# Editing a minibinder against a YgiT-type zinc finger protein

The target, a YgiT-type zinc finger domain protein from Cyanophyceae: MFKCHVCGATESHIEYVNEVFEISNKFYLVENIPAIVCSRCGEEIFSSETSEAIRVMLHGHSKPIKSVVLDVFSYQQQVKAS

The starting binder, 66 residues long: GPPRYIPITYRSAEEIVLKYFAESDTPLARRSREAVARGDRRAAVRLGLQYFVIEAPRNPEIFAAQ

Folding the sequences together gives this model.
């Protein structure tokens, strides 16, 4: 039973959010994470099931649905130009 | 006994800092303490999720406590 630890309301809804995790210098995007959101004050939480599923997904044998390319820039490139 | 790693669900931002980040010297721990200090509870919760997913597997005894 949901009860918001901030405002005490008992009504919640699900919002789907995306989050990026950096593990061993590699970035992983996890899309459509179900966040439980207090309908009164907007406090966001993640269930134990959701948290564990993401952990197992990124450290286990799960295959990603797609891969994307990230361009990487270094601020120090500008310092060397002087 | 040693502190157990528990998923961040239904936890306050203060509990996250006190149990998991207070003595840690990582960037995630510092950012979490800063988020709690400024009252940014959404950021603190997201940093707790980040910690559980990223940092917790590097400390196997935490998993054994669950």
């Amino acid at each position: 039973m949901f009860k918001c630890h901030v405002c005490g309301a008992t009504e919640s809804h699900i919002e789907y959010v995306n989050e990026v995790f950096e593990i061993s210098n590699k970035f992983y995007l996890v899309e459509n994470i179900p966040a439980i959101v207090c309908s009164r004050c907007g406090e966001e939480i993640f269930s134990s099931e959701t948290s564990e599923a993401i952990r197992v997904m990124l450290h286990g044998h799960s295959k990603p649905i797609k891969s994307v390319v990230l361009d990487v820039f270094s601020y120090q490139q500008q310092v060397k130009a002087s | 006994g040693p502190p157990r790693y528990i998923p961040i669900t239904y936890r306050s931002a203060e509990e996250i800092v006190l149990k998991y980040f207070a003595e840690s010297d990582t960037p995630l721990a510092r950012r979490s303490r800063e988020a709690v200090a400024r009252g940014d509870r959404r950021a603190a919760v997201r940093l707790g999720l980040q910690y559980f997913v990223i940092e917790a597997p590097r400390n196997p005894e935490i998993f054994a406590a669950q």

The site combines a hydrophobic patch (target F21, F46 and I54), acidic strand residues (E19, E43 and E44) and a helix bearing S48, S51, E52, R55 and H59. The binder lays its third helix across this surface, with its N-terminal loop alongside.

All structures, and all verdicts on whether binding strengthens, weakens or holds, are computed rather than measured. Each trial edits the baseline, the best design so far.

## Trial 1: I6A+S12T

Binder I6, in the loop, has no lasting target contact, and S12, in the first helix, grazes target H5. With I6A+S12T, predicted affinity rises sharply, and the pair enters the baseline.

The binder shifts, losing the contact between its I54 and target F21. Its Y5 and I8 gain backbone hydrogen bonds to target S48 and F46, respectively. Better seating of the loop may explain the gain, though neither edit can be credited alone.

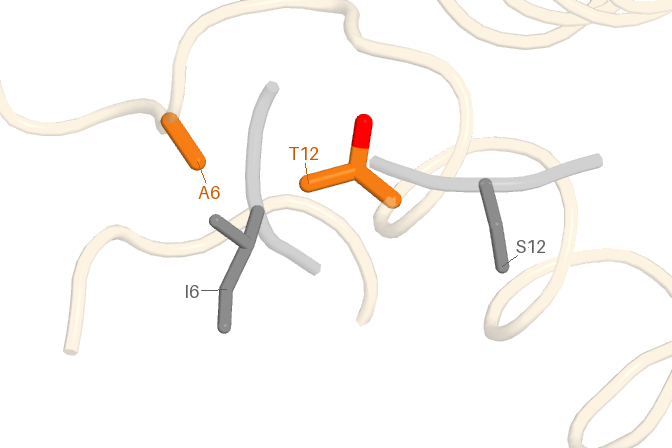
I6A+S12T, with the old binder laid onto the new pose, old side chains gray and new ones orange; target residues, blue elsewhere, are too distant to draw. Only one of the repeated predictions is pictured each time, with dashes for its possible hydrogen bonds; the description keeps to bonds found in a majority of the models.

## Trial 2: T9G+V45R

Binder T9, in the loop, rests against target I45, and V45, in the third helix, against target F46. The variant is predicted to bind far more loosely than the baseline, and no reliable pose emerges. Glycine may slacken the loop, while arginine may force a charge onto a hydrophobic surface.

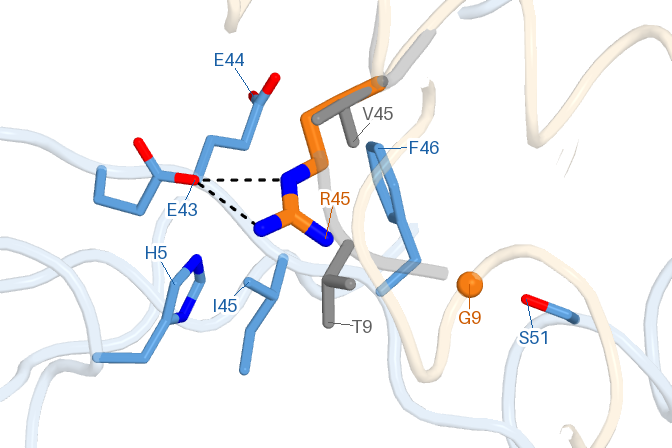
T9G+V45R with target H5, E43, E44, I45, F46 and S51.

## Trial 3: L18R

Binder L18 sits in the first helix without a steady target partner. L18R is likely a wash for predicted binding and is not kept. Arginine finds no partner either, which may be why the added charge matters little.

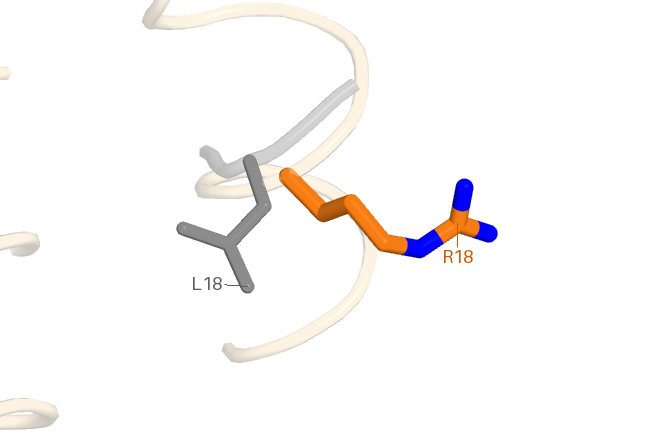
L18R, with no target residue near enough to draw.

## Trial 4: R42M

Binder R42, in the third helix, forms a salt bridge with target E44. Carrying R42M, the binder is predicted to underperform the baseline. Methionine only brushes E44, suggesting that a long side chain cannot replace the positive charge.

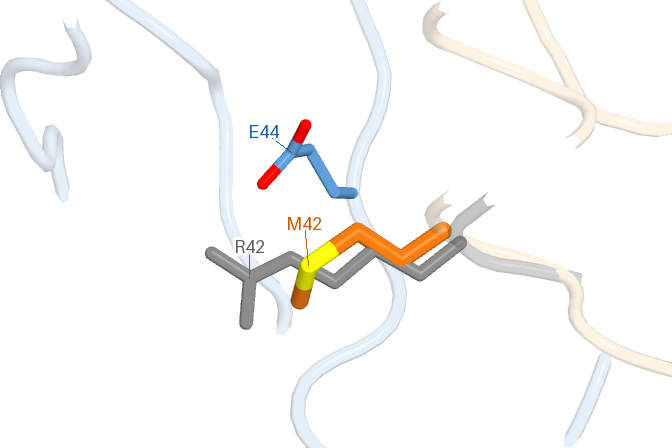
R42M beside target E44.

## Trial 5: I8V+L49P

Binder I8 pairs its backbone with target F46, while L49, in the third helix, nestles among target F21, F46, S51 and I54. With I8V+L49P, predicted affinity falls steeply, and the binder cannot be placed with confidence. Proline, which lacks a backbone amide hydrogen and disrupts helices, is the likelier cause.

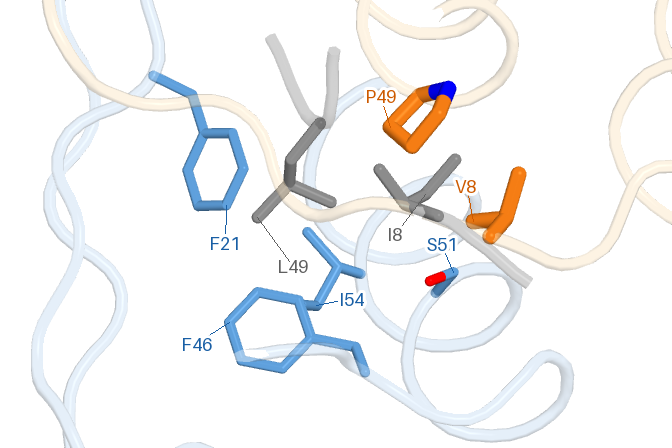
I8V+L49P with target F21, F46, S51 and I54.

## Trial 6: L49W+F52Y

Binder L49 occupies the hydrophobic patch, and F52, a turn along, lies against target S51, E52 and R55. Binding is expected to be much looser than the baseline's. No dependable pose shows why, but tryptophan may be too bulky for the space leucine fills.

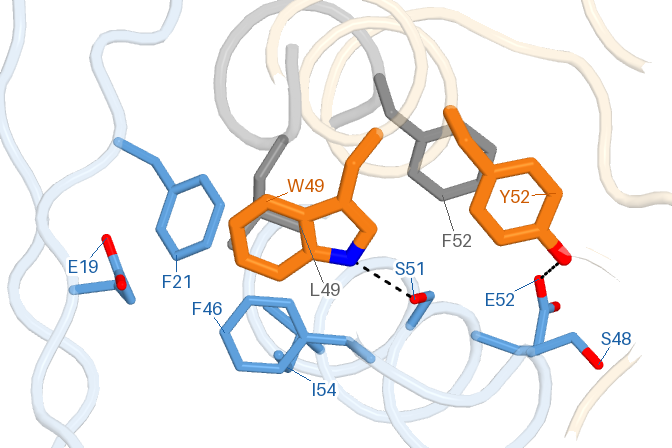
L49W+F52Y with target residues including F21, F46, S51 and E52.

## Trial 7: R46Q+L49Y

Binder R46, a turn before L49 and its hydrophobic contacts, forms salt bridges with target E19 and E44 and leans on V17 and F46. R46Q+L49Y is likely a major setback for predicted binding. The pose is uncertain, and both the lost charge and the larger, more polar ring could contribute.

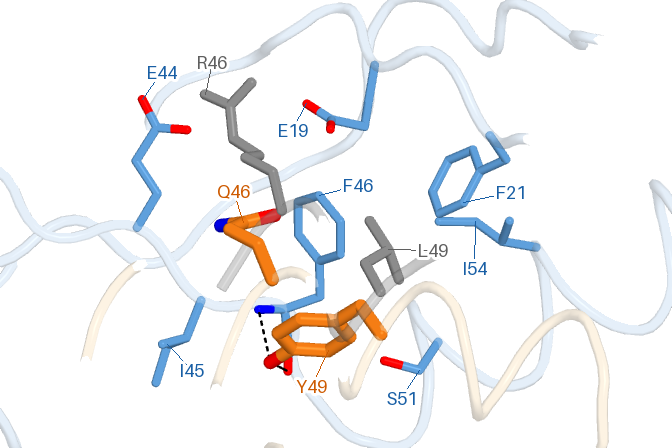
R46Q+L49Y with target residues including E19, F21, E44 and F46.

## Trial 8: R41H

Binder R41, early in the third helix, makes a salt bridge with target E43. The R41H binder is predicted to fall far short of the baseline and has no convincing pose. Histidine, shorter and mostly neutral, probably cannot sustain the bridge.

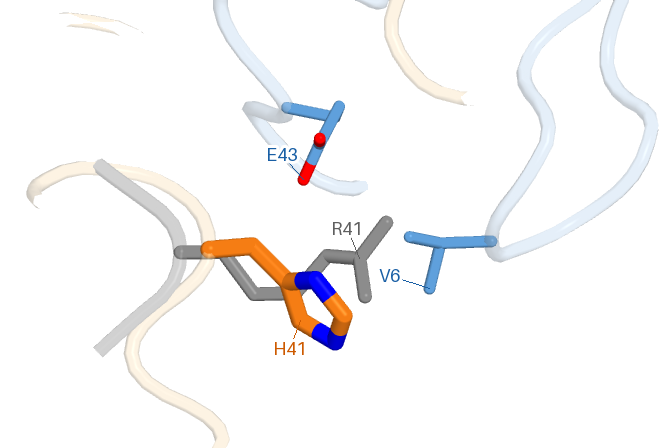
R41H with target V6 and E43.

## Trial 9: I8V+V53E

Binder I8 shares a backbone hydrogen bond with target F46. Binder V53, in the third helix, touches target F21, I54 and R55, and its backbone bonds to target H59. With I8V+V53E, computed affinity drops sharply, leaving no trustworthy pose. Burying a carboxylate against hydrophobic residues is a plausible cost, although I8V may share the blame.

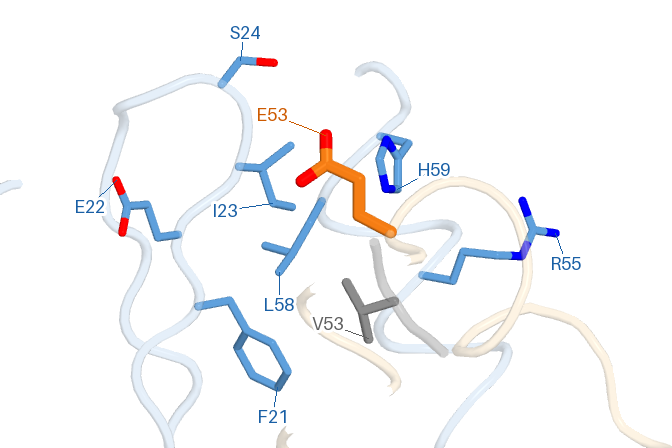
V53E laid onto the earlier pose, with target residues including F21, I23, R55 and H59.

## Trial 10: A6L+F52Y

Binder A6 grazes target S48, and binder F52 lies along target S51, E52 and R55. The variant is predicted to be on par with the baseline and is not kept.

Leucine still only grazes S48, while tyrosine loses R55 but hydrogen-bonds to E52, perhaps an even trade. This tolerance points to tryptophan as the main problem in trial 6.

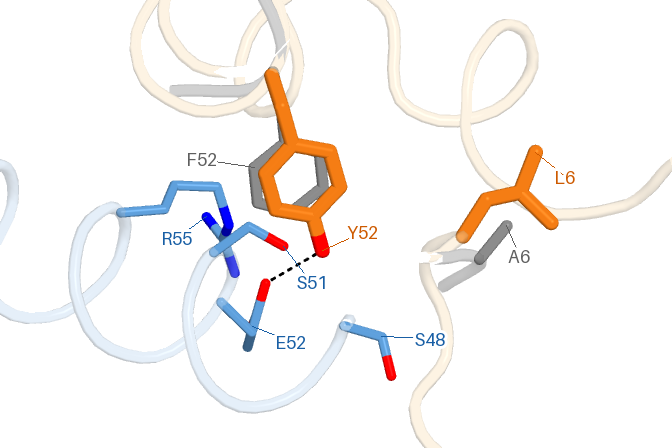
A6L+F52Y with target S48, S51, E52 and R55.

## Trial 11: A6K+L49F

Binder A6 skims target S48, whereas binder L49 meets target F21, F46, S51 and I54. A6K+L49F is likely a setback for modelled binding. Lysine stays peripheral, and phenylalanine adds target I33 to leucine's partners, but binder V53 loses target R55. The ring may disturb neighbouring packing, though its effect is not isolated.

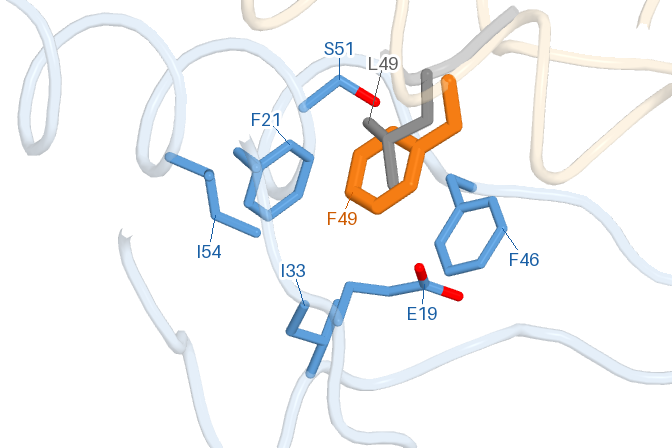
L49F with target E19, F21, I33, F46, S51 and I54.

## Trial 12: I8E

Binder I8 ties the loop to target F46, backbone to backbone. Carrying I8E, the binder is expected to underperform the baseline by a wide margin.

The pose shifts, that bond disappears, and binder Y5 and T9 lose their partners. Glutamate has the same backbone atoms, so a nonpolar side chain probably helps hold them in position.

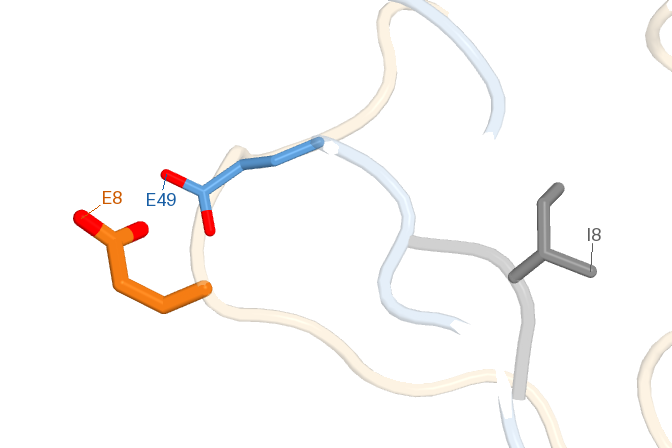
I8E with target E49, the old binder laid onto the new pose.

## Trial 13: A44V

Binder A44 lies in the third helix and has no stable target contact. With A44V, predicted affinity rises, and the edit joins the baseline. Valine has no such contact either, so the interface offers no explanation. Better packing within the binder is one possibility.

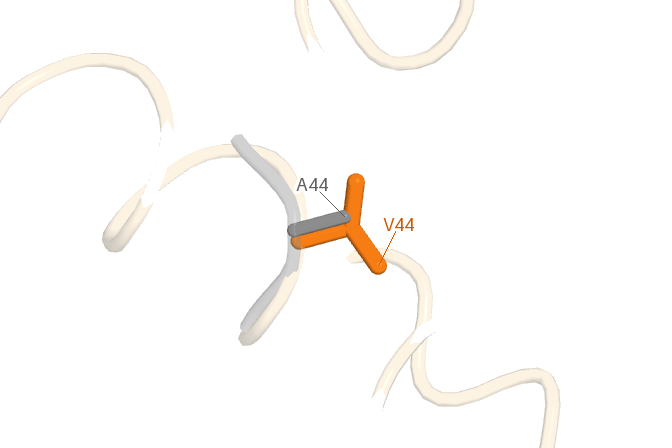
A44V, with no target residue within drawing distance.

## Trial 14: Y51L+N59H

Neither binder Y51, in the third helix, nor binder N59, in the following loop, steadily engages the target. The variant is predicted to bind more tightly and becomes the baseline. Both new residues also stay off the target, leaving the gain unexplained by contacts and unassigned to either edit.

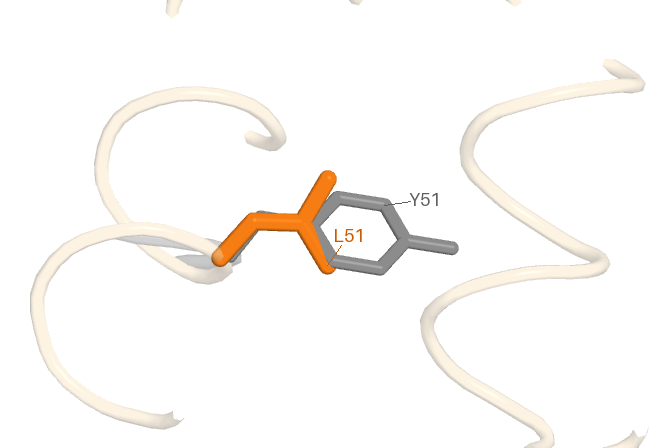
Y51L, with no target residue close enough to appear.

## Trial 15: F52M

Binder F52 spans target S51, E52 and R55. F52M is likely a step back in predicted binding. Methionine retains only S51, suggesting that a flexible chain covers this helical surface less well than an aromatic ring.

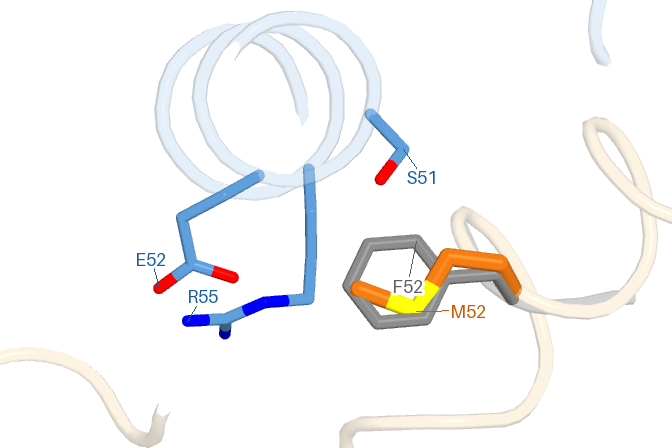
F52M with target S51, E52 and R55.

## Trial 16: Y10Q+L49I

Binder Y10, in the first helix, brushes target E43, and binder L49 fills the hydrophobic patch. With both edits, the binder is predicted to trail the baseline badly.

Glutamine keeps the glancing contact, but isoleucine misses target I54, and binder I8 loses its packing against target F46. Branching nearer the backbone may spoil the fit, although Y10Q could also contribute.

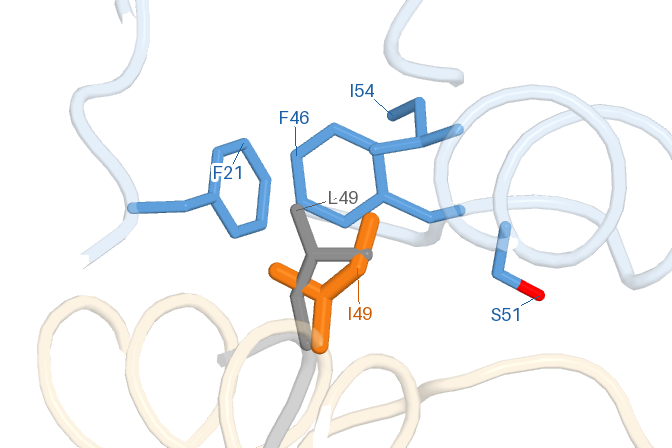
L49I with target F21, F46, S51 and I54.

## Trial 17: T9V

Binder T9 rests on target I45. With T9V, computed affinity falls. Valine keeps I45 and adds target H5, so lost contacts are not the explanation. Since the two side chains are similar in shape, threonine's hydroxyl may matter to the loop.

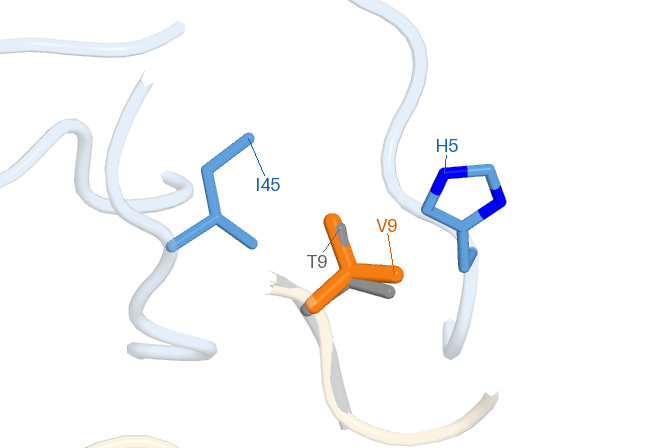
T9V with target H5 and I45.

## Trial 18: T9V+R46S

Binder T9 touches target I45, while binder R46 bridges target E19 and E44. The variant is predicted to bind far more weakly than the baseline.

Serine manages a hydrogen bond to E19 but loses arginine's salt bridges and packing. The pair fares worse than T9V alone, implying that arginine's reach and charge matter here.

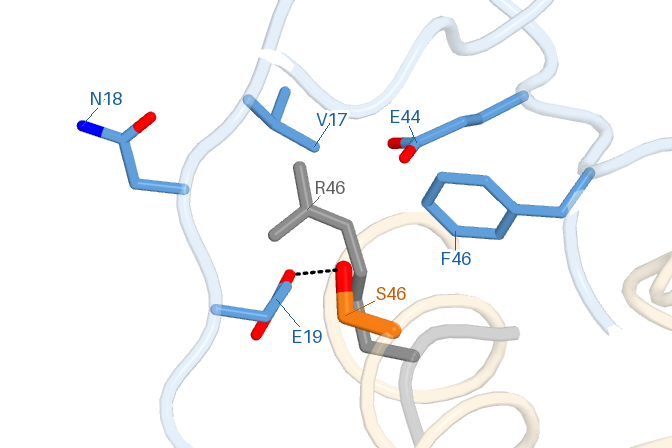
R46S with target V17, N18, E19, E44 and F46.

## Trial 19: Y5N+R42Q

Binder Y5 bonds through its backbone to target S48 and lies against E52. In this baseline, binder R42 only skims target E44. Y5N+R42Q is likely a setback for predicted binding.

Asparagine merely grazes S48, and glutamine stays at the fringe of E44. A looser loop, less charge near the acidic residues, or both may be responsible.

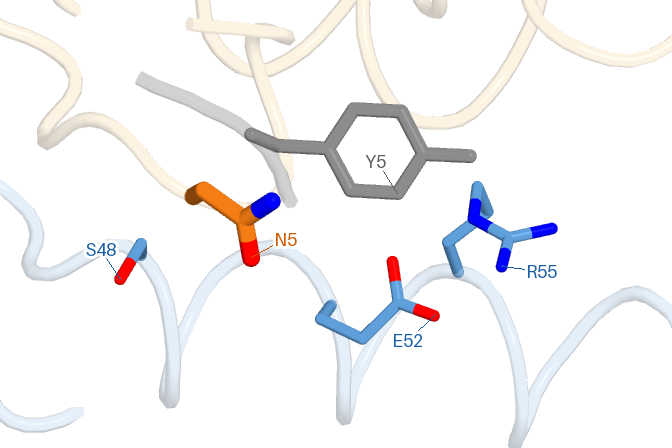
Y5N with target S48, E52 and R55.

## What this target wants from a binder

The best design carries I6A+S12T+A44V+Y51L+N59H. It is predicted to bind far better than the start, with a confidently modelled interface.

Its sequence: GPPRYAPITYRTAEEIVLKYFAESDTPLARRSREAVARGDRRAVVRLGLQLFVIEAPRHPEIFAAQ

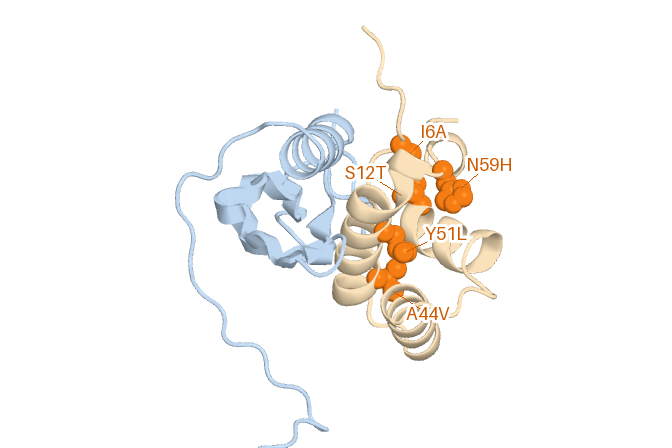
The final complex, with the target pale blue, the binder pale orange and side chains that differ from the start as orange spheres.

The predictions favor a helix that presents moderately sized hydrophobic side chains, binder V45, L49 and V53, to target F21, F46 and I54. Every variant replacing L49 fares worse, though each carries a second edit. Binder position 52 suits an aromatic ring, and arginines at 41, 42 and 46 complement the target's acidic strands.

Alongside, they favor a loop anchored by backbone hydrogen bonds from binder Y5 and I8, with a nonpolar side chain at 8 and threonine at 9. They disfavor charge, proline or extra bulk at the hydrophobic patch, and neutral replacements for the arginines. The predicted gains come from preserving these residues while editing positions with little or no direct target contact.